# Fitting a nanobody to a helical patch on a DUF2750 protein

A tryptophan sits on a helix of our target, a DUF2750 domain-containing protein from Mycobacteriales, with a threonine next door and a glutamate in the adjoining loop. Much of the surrounding site is alanine, leucine and other nonpolar residues.

The target sequence: MDETSAGAAAAAILDELVGPFYDADGVTGYLGLDGDDLARMVAAEQVIWVPLAGGTPVFPAWQFPDGRWVDERLLTVWQALRRAAEPWTAACWMCAPSADLDDQTAITYLTRGPRDPRRLDTVLARASEDGARWLQ

The starting binder, a nanobody: QVQLVESGGGLVQAGGSLRLSCAASGYNPNIILIGWYRQAPGKERELVAGILWISDRTYYADSVKGRFTISRDNAKNTVYLQMNSLKPEDTAVYYCAALDARYLVPAYWGQGTQVTVSS

Modelled complex:
């Protein structure tokens, strides 16, 4: 079995689930940052990111739903997940629909539903429960 | 270490059904997708169906959509592949594999189970 062929099929699933992505130049242009600022944001988990196979970070577009800034609600969920999971696992979690969220992703549930603080509490409770299970 | 054990393969006539099982042990939060791959003689392994371990979202290759269903039983840590309306072209060794988020490749493989569909 050619490991590259099996990996390519799996990567396509992840790209479809989590994408589309900005590269670093796209994000710095969008947010008005320089590259050193973006690197600090990545290191501090102040932006949602996933690594390509060579390690280069790319940035899911859905984190910027209506403004020029990372959505704070999504970032809070990301940070909670990142305590227990690699970036791709956290991103996939946020992009996977759940019955607990009315068959919506965490992203849609938080950004396209009613502006109700209980929605963030619900997503965070779910993220914390899953994260705790992952660390056991 | 994640360990995967397949079962359920066998010989079946075209139009028949089989259900494959993949028992998983050794939970690892870096495992994000469990997939069924198949390899026919002289061909490369191909992803047939996948399920995200952290949810129930599924993927199917076009060649099996509507005929195969992947599912999981969390209580048993087992992933199933229900294969209906089987065709001779489905003949292959079927492997269960786990995608590791750190490497973005299937890192853990079962031993494989033979499925043979006679015409």
């Amino acid at each position: 079995m050619d490991e590259t062929s099996a990996g390519a099929a799996a990567a396509a699933i992840l790209d479809e689930l989590v994408g589309p992505f900005y590269d670093a130049d796209g994000v710095t242009g969008y947010l008005g940052l320089d590259g050193d600022d973006l690197a600090r944001m990545v290191a501090a988990e102040q932006v949602i990111w996933v690594p390509l196979a060579g390690g280069t970070p790319v940035f899911p577009a859905w984190q910027f739903p209506d403004g020029r800034w990372v959505d704070e609600r999504l970032l809070t969920v990301w940070q909670a997940l990142r305590r227990a999971a690699e970036p791709w696992t956290a991103a996939c979690w946020m992009c996977a629909p759940s019955a607990d969220l009315d068959d919506q992703t965490a992203i849609t549930y938080l950004t396209r539903g009613p502006r109700d603080p209980r929605r963030l509490d619900t997503v965070l409770a779910r993220a914390s429960e899953d994260g705790a299970r992952w660390l056991q | 270490q994640v360990q995967l054990v397949e079962s359920g393969g066998g010989l079946v006539q075209a139009g028949g059904s089989l259900r494959l099982s993949c028992a998983a042990s050794g939970y690892n939060p870096n495992i994000i997708l469990i997939g069924w791959y198949r390899q026919a003689p002289g061909k490369e392994r191909e992803l047939v169906a996948g399920i995200l371990w952290i949810s129930d979202r599924t993927y199917y290759a076009d060649s099996v959509k509507g005929r195969f269903t992947i599912s999981r039983d969390n209580a048993k840590n087992t992933v199933y592949l229900q294969m209906n309306s089987l065709k001779p072209e489905d003949t292959a060794v079927y492997y269960c594999a786990a995608l590791d988020a750190r490497y973005l490749v299937p890192a853990y493989w079962g031993q494989g189970t033979q499925v043979t569909v006679s015409s």

Every structure and outcome here comes from computation, and nothing has been measured at the bench. Numbering runs sequentially along each chain rather than by an antibody scheme, and residues belong to the binder unless marked as the target's.

## 1. L52→V + A107→L

L52, in the CDR2 loop, rests on target L17, while A107 in CDR3 has no steady partner. What is the effect of substituting both?

It is favorable: predicted binding improves, making this the running best. V52 keeps target L17 and adds target C92, L107 makes no lasting contact, and framework Y37 gains a hydrogen bond to the backbone of target A6. The shorter valine may let the surfaces settle closer, though neither substitution is tested alone.

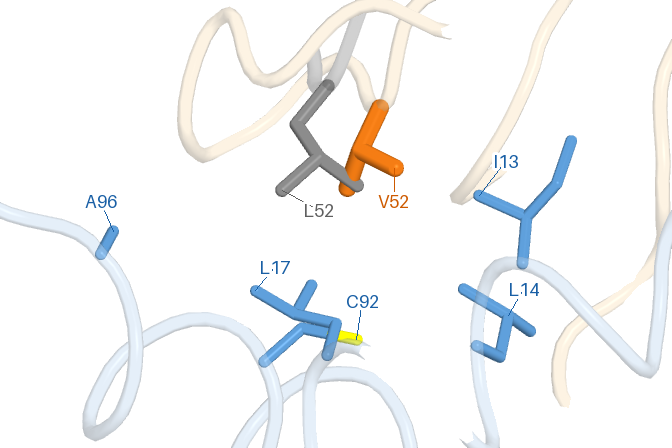
L52→V, with the old side chain gray, the new one orange, and target residues including L17 and C92 blue. The close-ups each come from a single predicted structure, whose polar contacts are dashed; a bond that most other predictions lack is treated as absent in the text.

## 2. A101→G + R102→H

In CDR3, A101 grazes target E86, W88 and T89, and R102 leans on that glutamate. Is this pair bad news?

Yes, predicted binding weakens. G101 only brushes target W88, H102 hardly reaches target E86, and L99 loses target L14. Giving up a positive charge beside the glutamate may contribute.

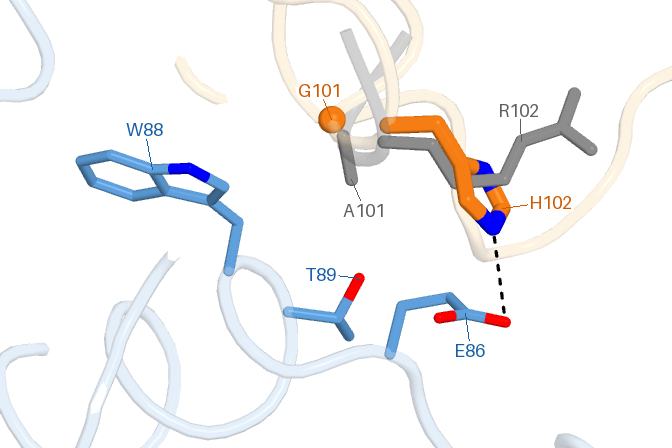
A101→G + R102→H beside target E86, W88 and T89.

## 3. I32→H + P106→L

I32 in CDR1 nestles against target L14 and T89, and P106 in CDR3 lies on target A6 and G7. What happens with histidine and leucine?

Modelled binding gets far weaker, with no reliable arrangement of the complex to inspect. A polar ring may be unwelcome against the target's leucine, or losing proline may reshape CDR3.

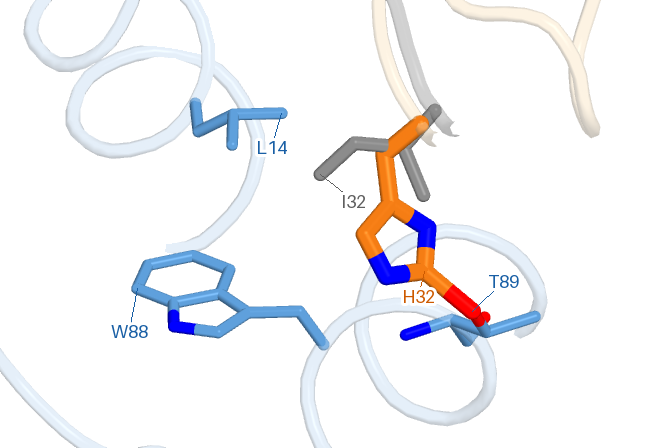
I32→H beside target L14, W88 and T89.

## 4. I32→M + I54→F

I32 contacts target L14 and T89, while I54 in CDR2 meets target C92, W93 and W134. Would we regret ordering this pair?

Probably: predicted binding drops sharply, and the binder cannot be placed with confidence. Both replacements are hydrophobic, which suggests a problem of shape at one or both positions.

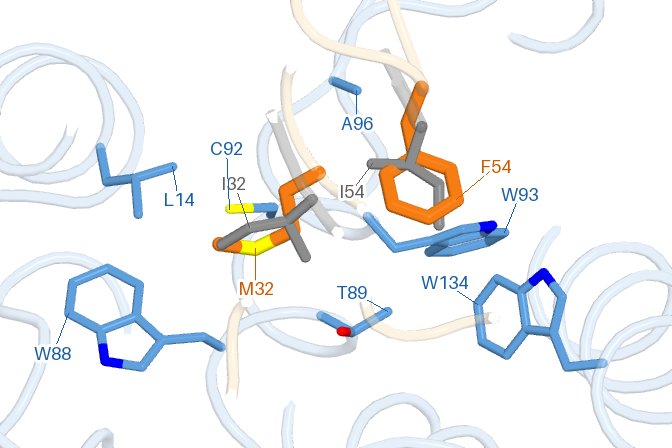
I32→M + I54→F among target L14, T89, C92, W93 and W134.

## 5. I54→V + Y59→F

I54 sits on target C92, W93 and W134, and Y59, also in CDR2, covers target I13. How does trimming both affect binding?

The predicted effect is neutral, so the running best stays. Both keep their partners, although framework L47 loses target I13. The deleted methyl and hydroxyl groups appear dispensable here.

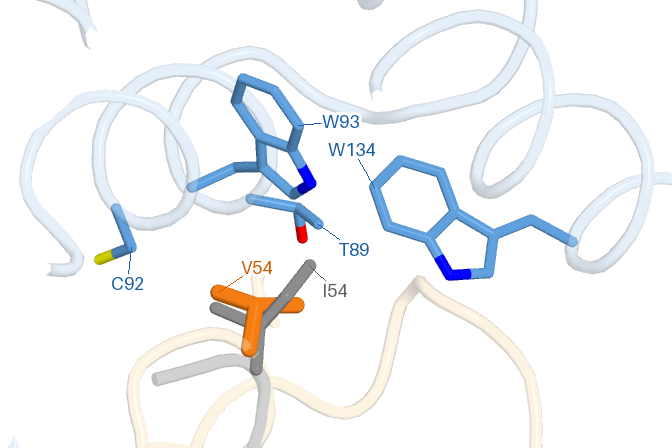
I54→V beside target C92, W93 and W134.

## 6. S55→N + A101→V

S55 in CDR2 touches target A96, and A101 skims target E86, W88 and T89. Does enlarging them hurt?

It does: computed binding is worse. N55 still meets target A96, and V101 presses more fully on target E86 and W88, so the contacts do not explain the loss.

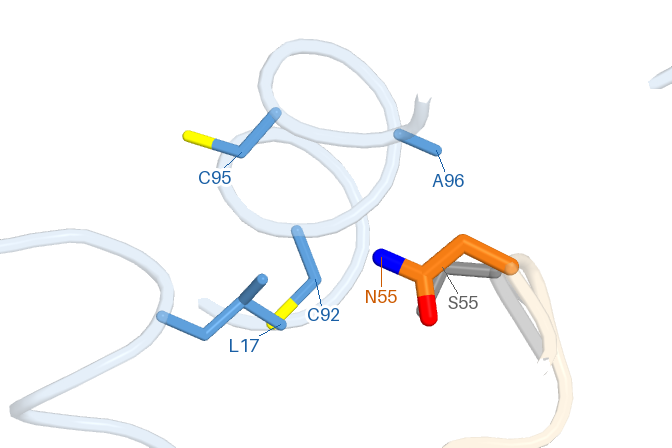
S55→N near target C92, C95 and A96.

## 7. A101→Y + L104→Q

A101 lightly touches target E86, W88 and T89, while L104 in CDR3 leans on that tryptophan. What follows from these substitutions?

Predicted binding falls steeply, and no trustworthy pose emerges. Tyrosine may be too bulky for the space alanine occupies, though the polar glutamine could share the blame.

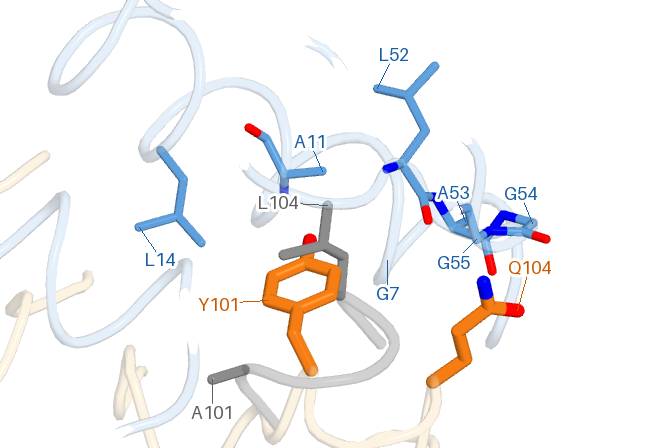
A101→Y + L104→Q laid onto the earlier design's pose, near target L14, L52 and A53.

## 8. L104→G + P106→T

L104 rests on target W88, and P106 on target A6 and G7. Would we be sorry to replace them?

Not really: predicted binding is about the same, and the running best stands. G104 has no steady contact and T106 just grazes target D2. Meanwhile N30 in CDR1 gains hydrogen bonds to target T89 and the backbone of target E86, perhaps offsetting the lost packing.

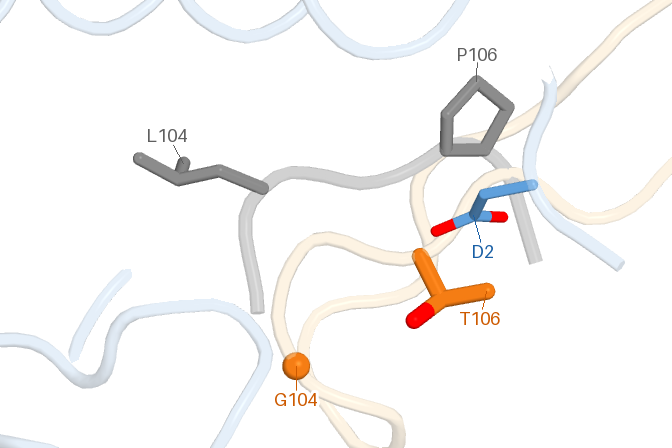
L104→G + P106→T near target D2, with the old binder laid onto the new pose.

## 9. L104→G + V105→L

L104 contacts target W88, while its neighbor V105 scarcely reaches target G7. What effect does this combination have?

A strongly favorable one: predicted binding improves greatly, and both substitutions join the running best. L105 now lies against target A53 and W88, L107 reaches target A6, and N30 hydrogen-bonds to the backbone of target E86. Since trial 8 included the same glycine without a gain, the new leucine is the likelier driver, perhaps with glycine giving it room.

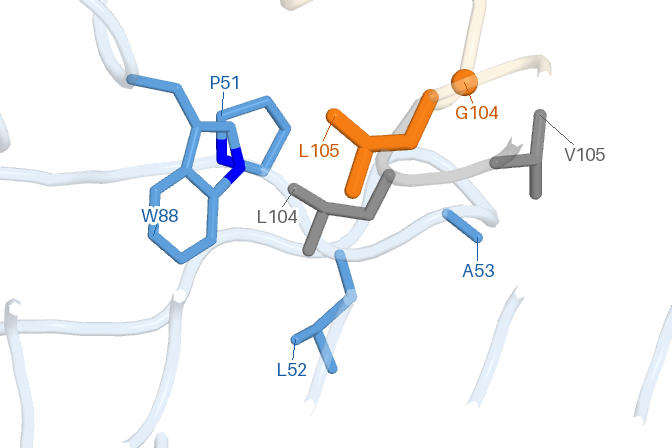
L104→G + V105→L near target A53 and W88, with the old binder laid onto the new pose.

## 10. I32→L + L105→G

I32 now touches target L14, W88 and T89, and L105 meets target A53 and W88. Is changing them bad news?

Yes, modelled binding is far worse. L32 keeps the same partners, but G105 holds none, pointing to the missing side chain at 105 as the likelier cause.

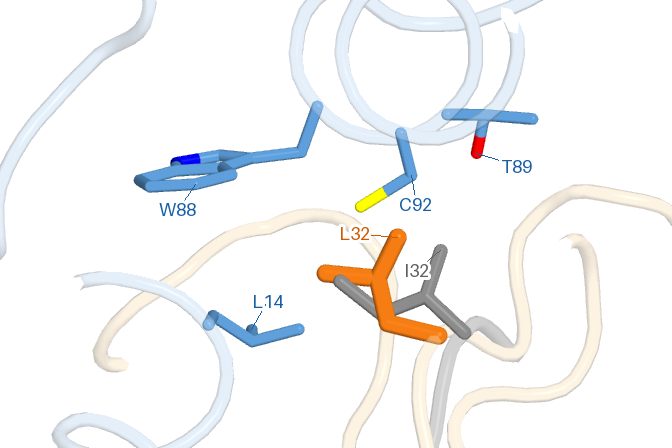
I32→L beside target L14, W88 and T89.

## 11. A101→G + L105→F

A101 brushes target E86, W88 and T89, and L105 sits against target A53 and W88. What if one shrinks and the other grows?

Predicted binding gets much weaker. G101 loses contact, although F105 reaches target L52, A53 and W88. The rigid ring may fit less well than leucine, or glycine may loosen the loop.

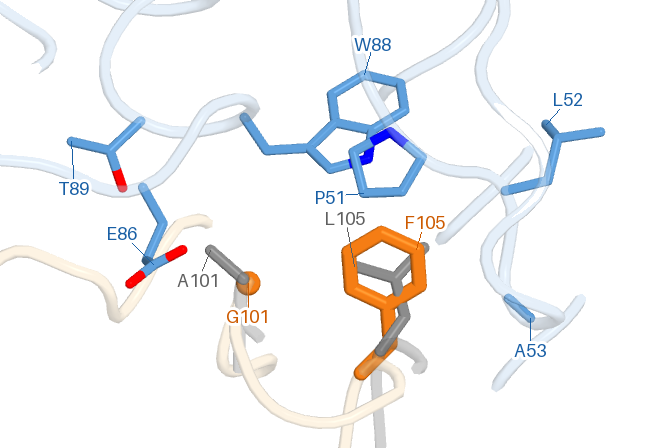
A101→G + L105→F among target L52, A53, E86 and W88.

## 12. R102→K + G104→V

R102 lies against target E86, and G104 just touches target A53. Is this an order we would regret?

Probably, as computed binding declines. K102 keeps both charge and partner, and V104 skims target P51, A53 and W88. However, L105 loses target W88 and N30 loses its hydrogen bond, suggesting that a branched residue at 104 displaces the loop.

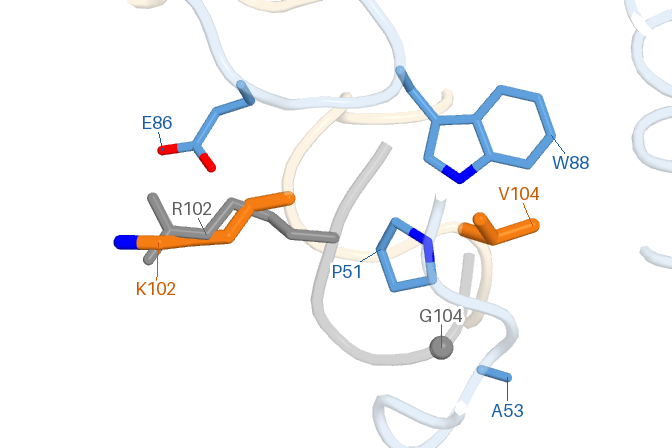
R102→K + G104→V near target A53, E86 and W88, with the old binder laid onto the new pose.

## 13. N30→D + I54→F

N30 hydrogen-bonds to the backbone of target E86, and I54 contacts target C92, W93 and W134. How does binding respond?

It is predicted to be roughly unaltered, and neither substitution is kept. D30 retains that bond and adds one to target T89, but brings negative charge near target E86, while P29 loses its backbone bond to target T89. F54 trades target W134 for target T89. These changes may cancel, and tolerance of phenylalanine here casts suspicion on I32→M in trial 4.

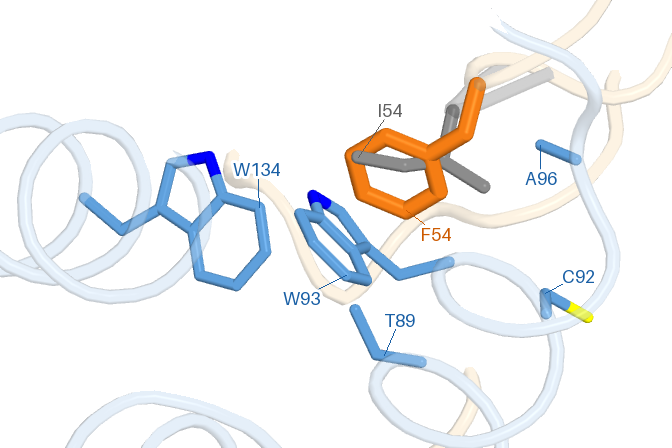
I54→F among target T89, C92, W93 and W134.

## 14. N30→Q + L105→D

N30 bonds to the backbone of target E86, and L105 covers target A53 and W88. Does this pair spell trouble?

Yes, predicted binding suffers badly. Q30 touches target E86 without the hydrogen bond, D105 finds no steady partner, and I32 loses target T89. A charged aspartate probably suits this nonpolar patch poorly.

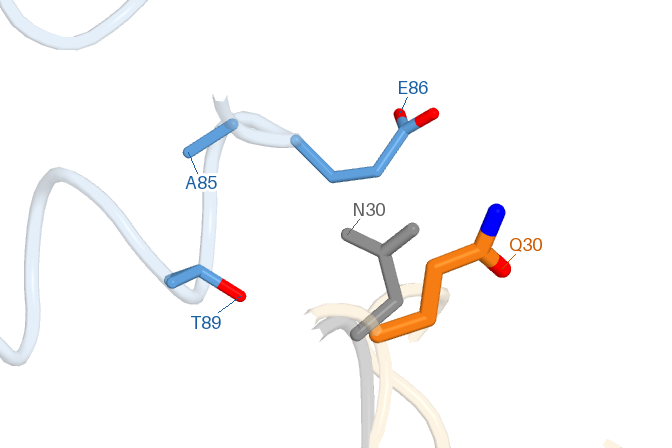
N30→Q beside target A85, E86 and T89.

## 15. I32→N + Y59→V

I32 meets target L14, W88 and T89. Y59 rests on target I13 and E16 and hydrogen-bonds to the former's backbone. What happens when both change?

Expected binding weakens drastically, leaving no dependable pose. Polar asparagine may disrupt the hydrophobic packing, and valine cannot supply tyrosine's side-chain hydrogen bond.

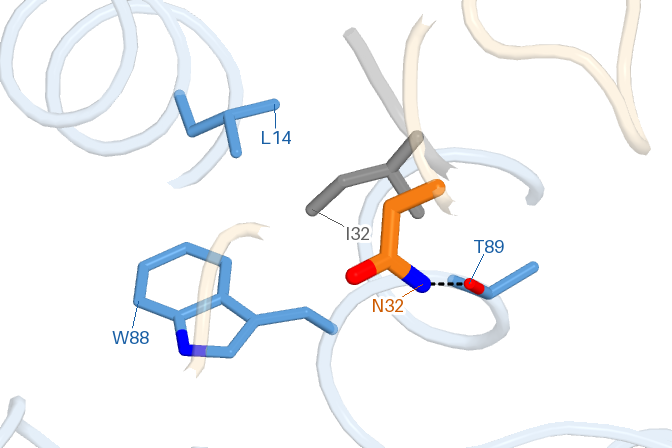
I32→N beside target L14, W88 and T89.

## 16. W53→M + R57→N

In CDR2, W53 has no steady target contact, and R57 forms a salt bridge with target E16. Would we regret swapping them?

No, predicted binding improves, and this becomes the running best. M53 makes no lasting contact, N57 merely grazes target L17, and the salt bridge disappears along with hydrogen bonds from P29 and N30. The contacts leave this gain unexplained.

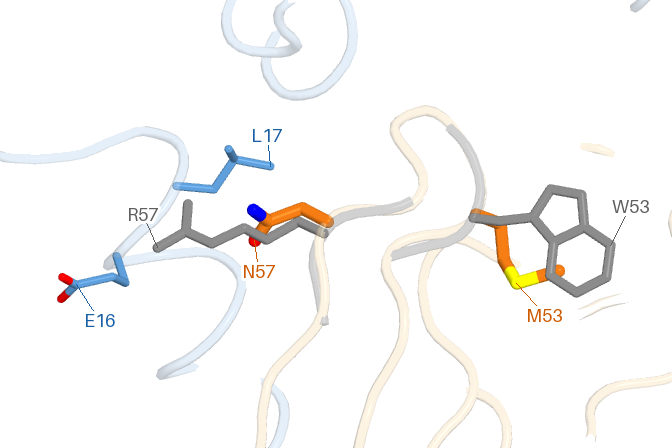
W53→M + R57→N near target E16 and L17.

## What this target wants

The overall best design carries L52→V + W53→M + R57→N + L104→G + V105→L + A107→L. Its interface is confidently modelled, and it is predicted to bind far better than the start.

Its sequence: QVQLVESGGGLVQAGGSLRLSCAASGYNPNIILIGWYRQAPGKERELVAGIVMISDNTYYADSVKGRFTISRDNAKNTVYLQMNSLKPEDTAVYYCAALDARYGLPLYWGQGTQVTVSS

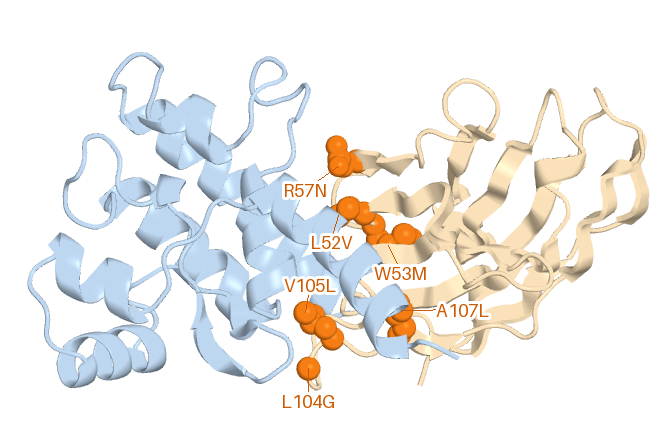
The final complex, with the target pale blue, the binder pale orange and side chains that differ from the start as orange spheres.

The predictions favor a mostly hydrophobic face, with L105 on target W88 and I32 against target L14, W88 and T89. Around them, V52 meets target L17 and C92, I54 meets target W93 and W134, and L33, L47 and Y59 cover target I13. Y37, L107 and W109 gather at target A6. Position 54 appears to accept several nonpolar shapes, while CDR3 fares best with alanine at 101, arginine at 102 beside target E86, and glycine at 104.

Because substitutions come in pairs, individual blame is uncertain. Still, the predictions favor leaving I32, A101 and R102 alone, since every trial changing them loses ground, and avoiding glycine, aspartate or phenylalanine in place of leucine at 105.